Student: The target is a pyridoxamine 5'-phosphate oxidase family protein from Actinomycetota, possibly just one domain of it. Its sequence is: MTVQTWLVDLSGDECARLLEAAVVGRLGVVIQGRPEIFPVSHVYDAESGSVAFPTGGHTKIHAALEWPWVAYEIDGLDESAETAWSVQVVGRAEEITDLELIERLSRLRAERVRWISGESVRWLRIVAVKVSGRRIQAVSPE

The starting design is a 65-residue minibinder: NKEILRLLLEALRQIFAIIAFYFLSKNATGNPEEADKLFEKEKEEIKEYFKEFGIELPDELFEIR

The predicted pose of the binder on its target:
């Protein structure tokens, strides 16, 4: 018996809401000529439409400052709707140097930002070229 | 069915991995034809794998948008 599926594109507004609600995603980065994917915790800045994240625990993320093309993905389940969904952001990473912005992003990330270490916590953001989302649902035979 | 829903979520994650690898390789590599061929191969492998669980993944799911 083959399970059929139904695929729906997510609107830009729904993608933004999901990005704002999520706290963890998967970041693709080119490191020494090779793509690598690893988890990051992000903050979504609705004002600029950018995904941002601190880099203190993942020194490999700094490779994105040399080759800035990145891909980022969040996903989840909506059990009441019996759907799985995914949102993808592709674009270029850049370092955030505006201290007021860093403070705002840190407050949005609240208790999860490590800002009291002996070194500054650096922040990167993704300047999106494309944001897209998909929702997929299994269709019951009945 | 929670098992089917979890399999669909796993499919989305695997598809993201090959799309990200494709996108990043194509932008970093000097051999875009090999990136194209690898993507098509991995796409078919994912589709065949989930077909073993009775799940048909639509081609639209693999589109790079």
């Amino acid at each position: 018996m083959t399970v059929q599926t139904w695929l729906v594109d997510l609107s830009g507004d729904e993608c933004a809401r999901l990005l704002e609600a999520a706290v963890v995603g998967r970041l693709g980065v080119v490191i020494q000529g090779r793509p690598e994917i690893f988890p990051v915790s992000h903050v979504y800045d609705a004002e600029s439409g950018s995904v941002a994240f601190p880099t203190g625990g993942h020194t490999k993320i700094h490779a994105a400052l040399e080759w800035p093309w990145v891909a980022y993905e969040i996903d989840g389940l909506d059990e009441s709707a019996e759907t799985a969904w995914s949102v993808q952001v592709v674009g270029r990473a850049e370092e955030i140097t505006d201290l007021e912005l860093i403070e705002r992003l840190s407050r949005l990330r609240a208790e999860r930002v490590r800002w009291i270490s002996g070194e500054s916590v650096r922040w990167l953001r993704i300047v999106a070229v494309k944001v897209s989302g998909r929702r997929i649902q299994a269709v019951s035979p009945e | 069915n929670k098992e089917i829903l979890r399999l669909l979520l796993e499919a989305l994650r695997q598809i993201f991995a090959i799309i990200a690898f494709y996108f990043l390789s194509k932008n970093a590599t000097g051999n875009p034809e090999e990136a194209d061929k690898l993507f098509e191969k991995e796409k078919e492998e994912i589709k065949e794998y989930f077909k073993e669980f009775g799940i048909e993944l639509p081609d639209e799911l693999f589109e790079i948008r």

Where does it sit?

Tutor: Mostly on the target's strands. The binder's first helix lies across a surface that includes target residues V30, W69, L77 and I136, and its C-terminal loop runs beside target V3, T5 and L7. Every structure and binding effect here comes from a prediction model, not from a laboratory test.

Student: Is L5->I + R13->S + L24->I a tighter or a looser binder than the start?

Tutor: Far looser, by prediction. All three lie in the first helix. Binder L5 rests against target L77 and A84, R13 forms a salt bridge with target D75, and L24 nestles among target V29, V30, P35 and W69. Serine is too short for that bridge, and isoleucine branches nearer the backbone than leucine. Any of them could matter, and the mutant has no reliable placement to inspect.

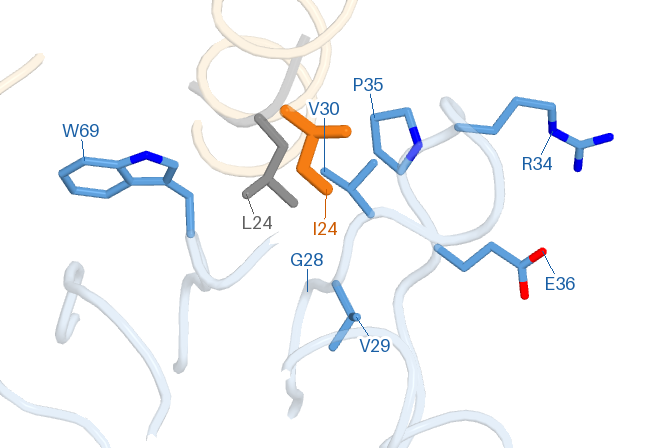
L24->I, laid onto the earlier pose near target V30, P35 and W69, with the old side chain gray, the new one orange and target residues blue. Only one of the repeated predictions is pictured each time, with dashes for its possible hydrogen bonds; some don't hold up in repeat predictions, and the text doesn't count them.

Student: I'm tempted to drop R13->F + A28->G. Would I miss a better binder?

Tutor: No, predicted binding declines sharply, and the model cannot settle on a pose. Phenylalanine has no charge to offer target D75. Glycine removes the methyl group touching target V30 and W67 and tends to loosen helices. Either could be responsible.

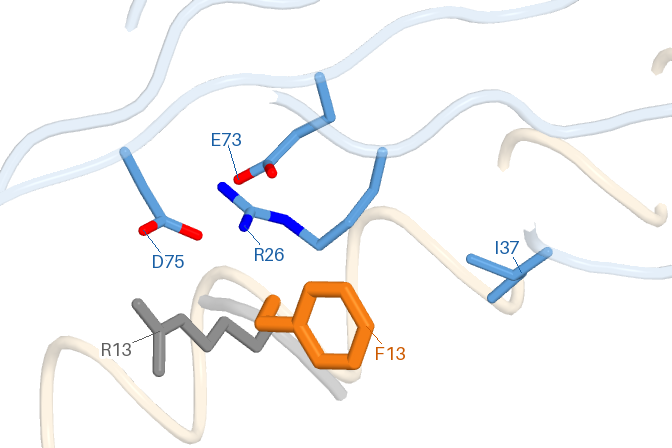
R13->F beside target R26, E73 and D75.

Student: Imagine only L5->R. How would affinity compare?

Tutor: It is predicted to be lower, with the placement uncertain. Leucine contacts target L77, E79, E82, T83 and A84. The two glutamates might seem to invite arginine, but I infer that a compact nonpolar side chain against L77 and A84 matters more.

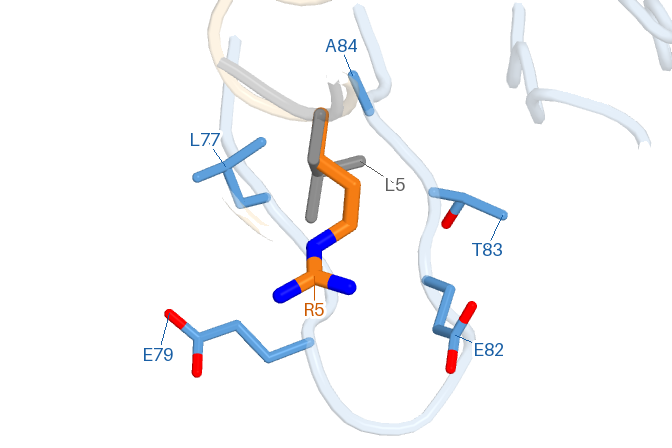
L5->R among target L77, E79, E82 and A84.

Student: Does L61->K lose affinity?

Tutor: Yes, a great deal in the prediction, and no dependable pose remains. Binder L61, in the C-terminal loop, lies against target L7. Lysine probably spoils that hydrophobic pairing and brings a positive charge near target R134.

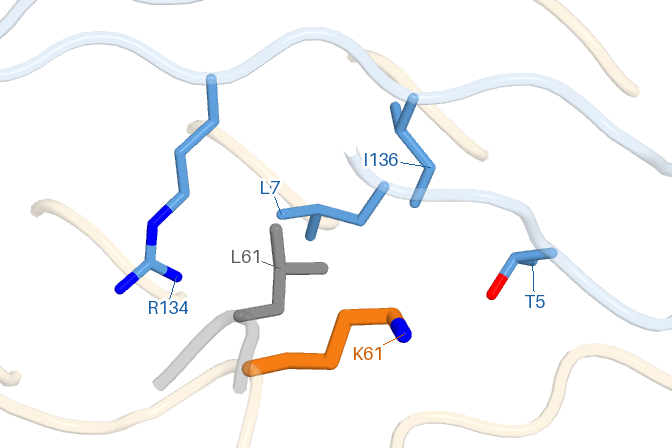
L61->K near target L7, R134 and I136.

Student: Does E3->R + R13->K make the association less stable?

Tutor: No, it is modelled as more stable, and this becomes the running best. Lysine keeps the salt bridge to target D75. Though still near the like charge of target R26, it now packs against that residue and hydrogen bonds to it through its own backbone. Binder position 3 has no lasting target contact either way. Elsewhere, binder A28 loses target W67, and binder R65 loses a backbone hydrogen bond to target K130. Lysine may fit better, but the credit belongs to the pair.

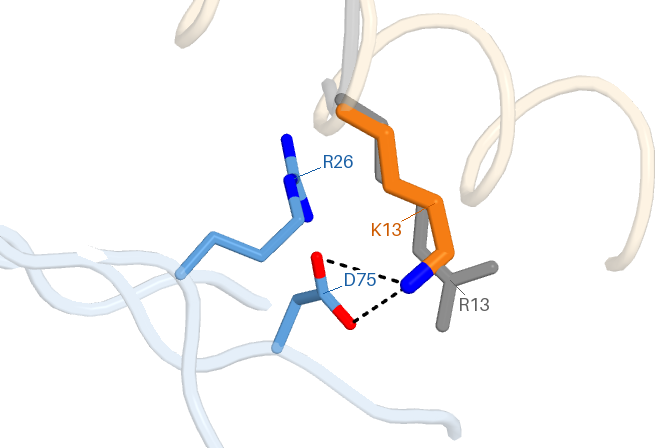
R13->K beside target R26 and D75.

Student: What would you expect L24->F to do to binding?

Tutor: Weaken it greatly, according to the model. The ring touches the same target residues as leucine: G28, V29, V30, P35 and V70. Binder R65 regains its bond to target K130, but binder A28 loses target V30. Perhaps the bulkier ring props up this end of the helix, though the contacts hardly explain so large a drop.

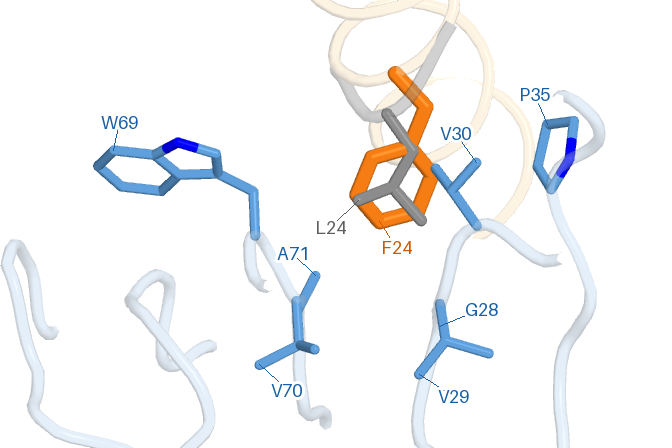
L24->F among target G28, V30, P35 and W69.

Student: Is F16->W + E60->Y tighter or looser than the running best?

Tutor: Neither; predicted affinity is about equal, so it is not carried forward. Mid-helix, tryptophan keeps phenylalanine's contacts with target R26, A71, Y72, E73 and Q88, reaches I37 and hydrogen bonds to Q88. In the loop, position 60 trades its backbone hydrogen bond to target R134 for one to the backbone of target T5, plus contact with L7. Binder R65 also recovers target K130. Extra contacts need not add up to a gain.

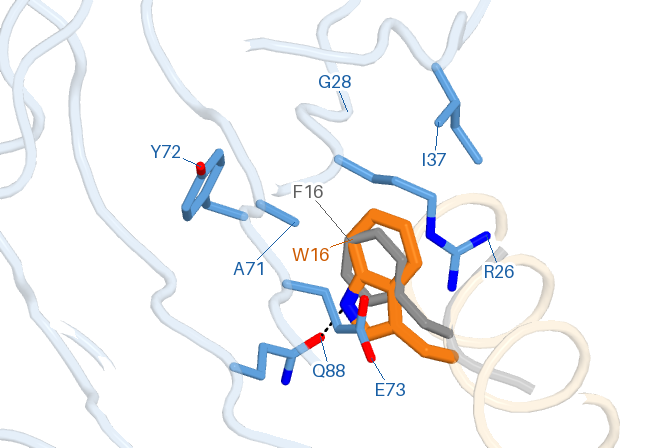
F16->W near target R26, I37, E73 and Q88.

Student: Would skipping I64->F + R65->S mean missing a better binder?

Tutor: Yes, it is predicted to bind better and becomes the running best. At the binder's tail, serine gives up arginine's salt bridge to target D9 and only grazes target K130. Neither residue at position 64 holds a consistent contact here. Removing a positive charge near target K130 and R134 might help, but the contacts leave the gain unexplained.

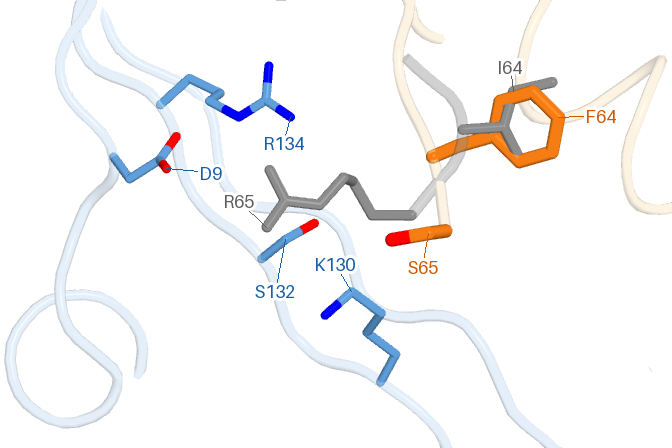
I64->F + R65->S near target D9, K130 and R134.

Student: Suppose the running best carries L5->R + A20->K. How does affinity compare?

Tutor: It is computed to be much lower, with no trustworthy pose. Arginine again replaces the leucine against target L77, a change already unfavorable alone. Binder A20 only brushes target I37 and A71, and a long charged lysine may suit that nonpolar spot poorly, but its share is unknown.

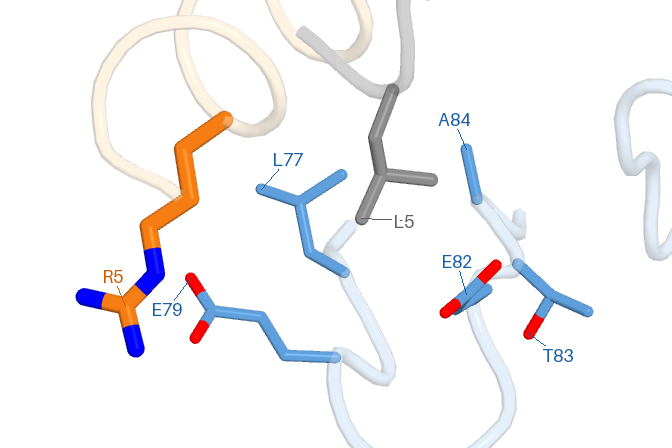
L5->R, laid onto the earlier pose near target L77, E82 and A84.

Student: Does I55->V cost affinity?

Tutor: No, predicted affinity is preserved, and the running best stays. Both side chains at this loop position just skim target T2, V3 and T5, so losing one carbon probably changes little.

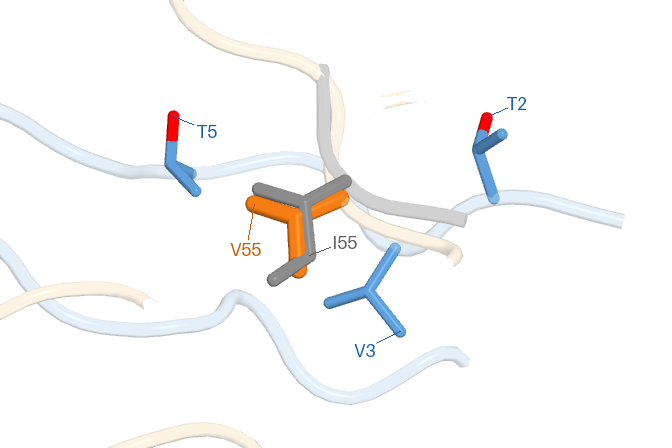
I55->V beside target T2, V3 and T5.

Student: Does L5->R + K13->D + F16->N destabilize the association?

Tutor: Yes, severely in the model, which finds no convincing placement. Besides the loss of leucine at position 5, aspartate puts a negative charge where lysine paired with target D75, and asparagine removes the ring lying across target R26, A71 and Y72. Each is a plausible cause, but this mutant cannot separate them.

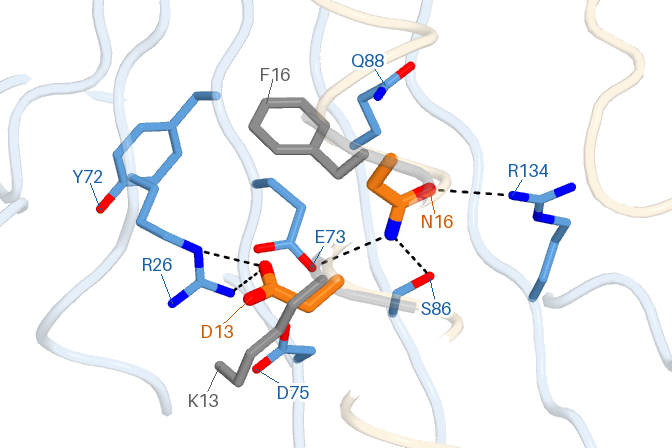
K13->D + F16->N near target R26, E73, D75 and Q88.

Student: What should N27->K + E48->K + I55->V do to binding?

Tutor: Probably strengthen it, and this is the new running best. Position 27, late in the first helix, touches target W69 before and after, and lysine's long chain may suit that ring. Position 48, in the second helix, makes no persistent target contact. Valine now sits more firmly against target V3, but it was neutral alone, so the gain likely involves one or both lysines.

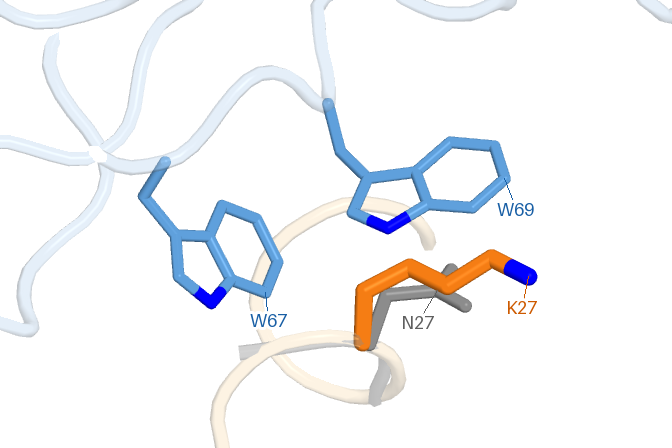
N27->K beside target W67 and W69.

Student: Is E44->Q tighter or looser?

Tutor: Neither, by prediction, so the running best stands. This second-helix position stays clear of the target with or without its charge.

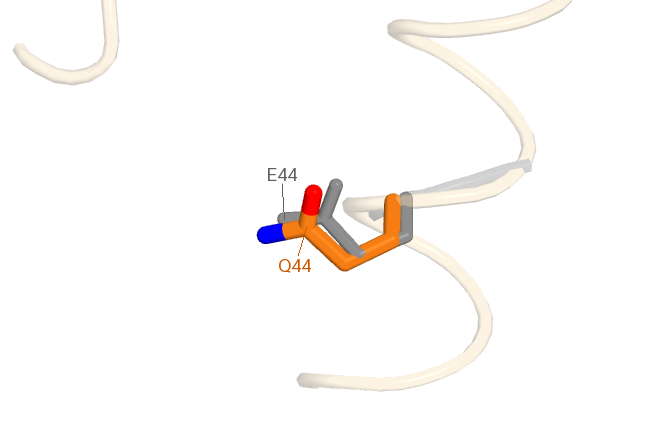
E44->Q, with no target residue close enough to draw.

Student: If I leave out Y22->H, do I miss a better binder?

Tutor: Yes, modelled binding improves, and it becomes the running best. Neither ring at this first-helix position keeps contact with the target, so the interface does not explain the gain. An effect on the binder's own fold is only a guess.

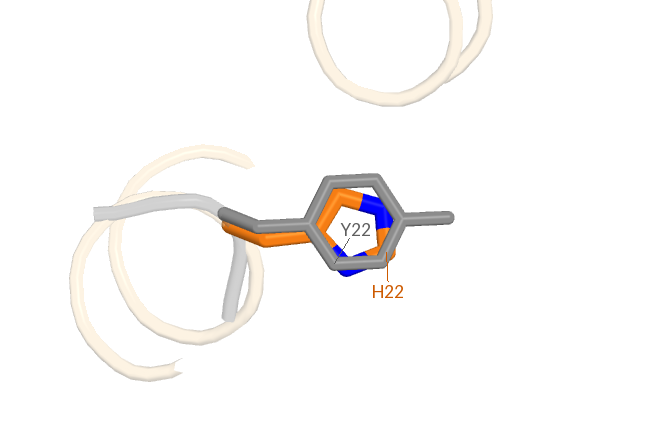
Y22->H, with no target residue near enough to show.

Student: Picture E40->D + E52->D on the running best. How would affinity compare?

Tutor: Predicted affinity is roughly unchanged, and the pair is not kept. Both replacements shorten an acidic side chain in the second helix, and neither position engages the target before or after.

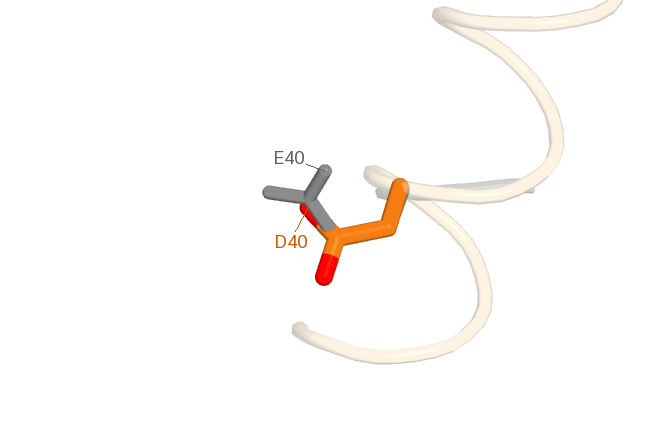
E40->D, with no target residue in drawing range.

Student: Does R6->F + F21->T lose affinity?

Tutor: No, it holds about level in the prediction, leaving the running best in place. In the first helix, phenylalanine at position 6 reaches target L77, where arginine had no regular contact, while threonine at 21 still touches target P35. Both could be neutral, or a gain could offset a loss.

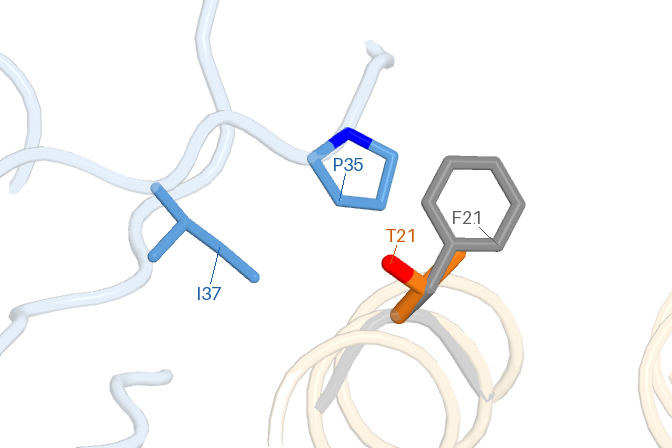
F21->T near target P35 and I37.

Student: Which design is best overall?

Tutor: The one carrying E3->R + R13->K + Y22->H + N27->K + E48->K + I55->V + I64->F + R65->S. It has a confidently modelled interface and is predicted to bind far better than the start: NKRILRLLLEALKQIFAIIAFHFLSKKATGNPEEADKLFEKEKEEIKKYFKEFGVELPDELFEFS

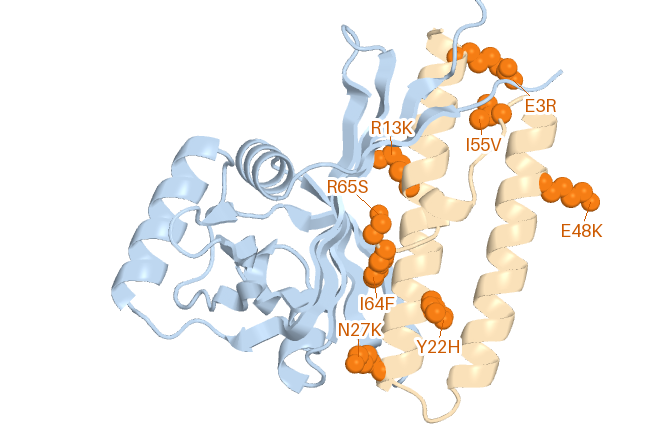
The final complex, with the target pale blue, the binder pale orange and side chains that differ from the start as orange spheres.

Student: So what does this target want from a binder?

Tutor: The predictions favor a hydrophobic helix face along its strands. Binder L5 and L9 meet target L77, L8 and L12 meet target I136, F23 meets target W69, and L24 fits against target V30 and P35. Position 16 suits an aromatic ring near target Y72 and Q88. Position 13 suits a positive charge facing target D75, with lysine in the best design, and lysine at 27 lies against target W69.

In the loop, they favor backbone hydrogen bonds from binder G54 and E56 to target V3, and from E60, L61 and E63 to target R134. Binder L61 covers target L7 and I136, and in the final model F64 rests on target V90 and K130.

The clearest things to avoid are arginine at 5, lysine at 61 and phenylalanine at 24. Every mutant lacking a positive charge at 13 also fares badly, though always alongside other replacements. Conservative changes at 40, 44, 52 and 55 are predicted to matter little on their own.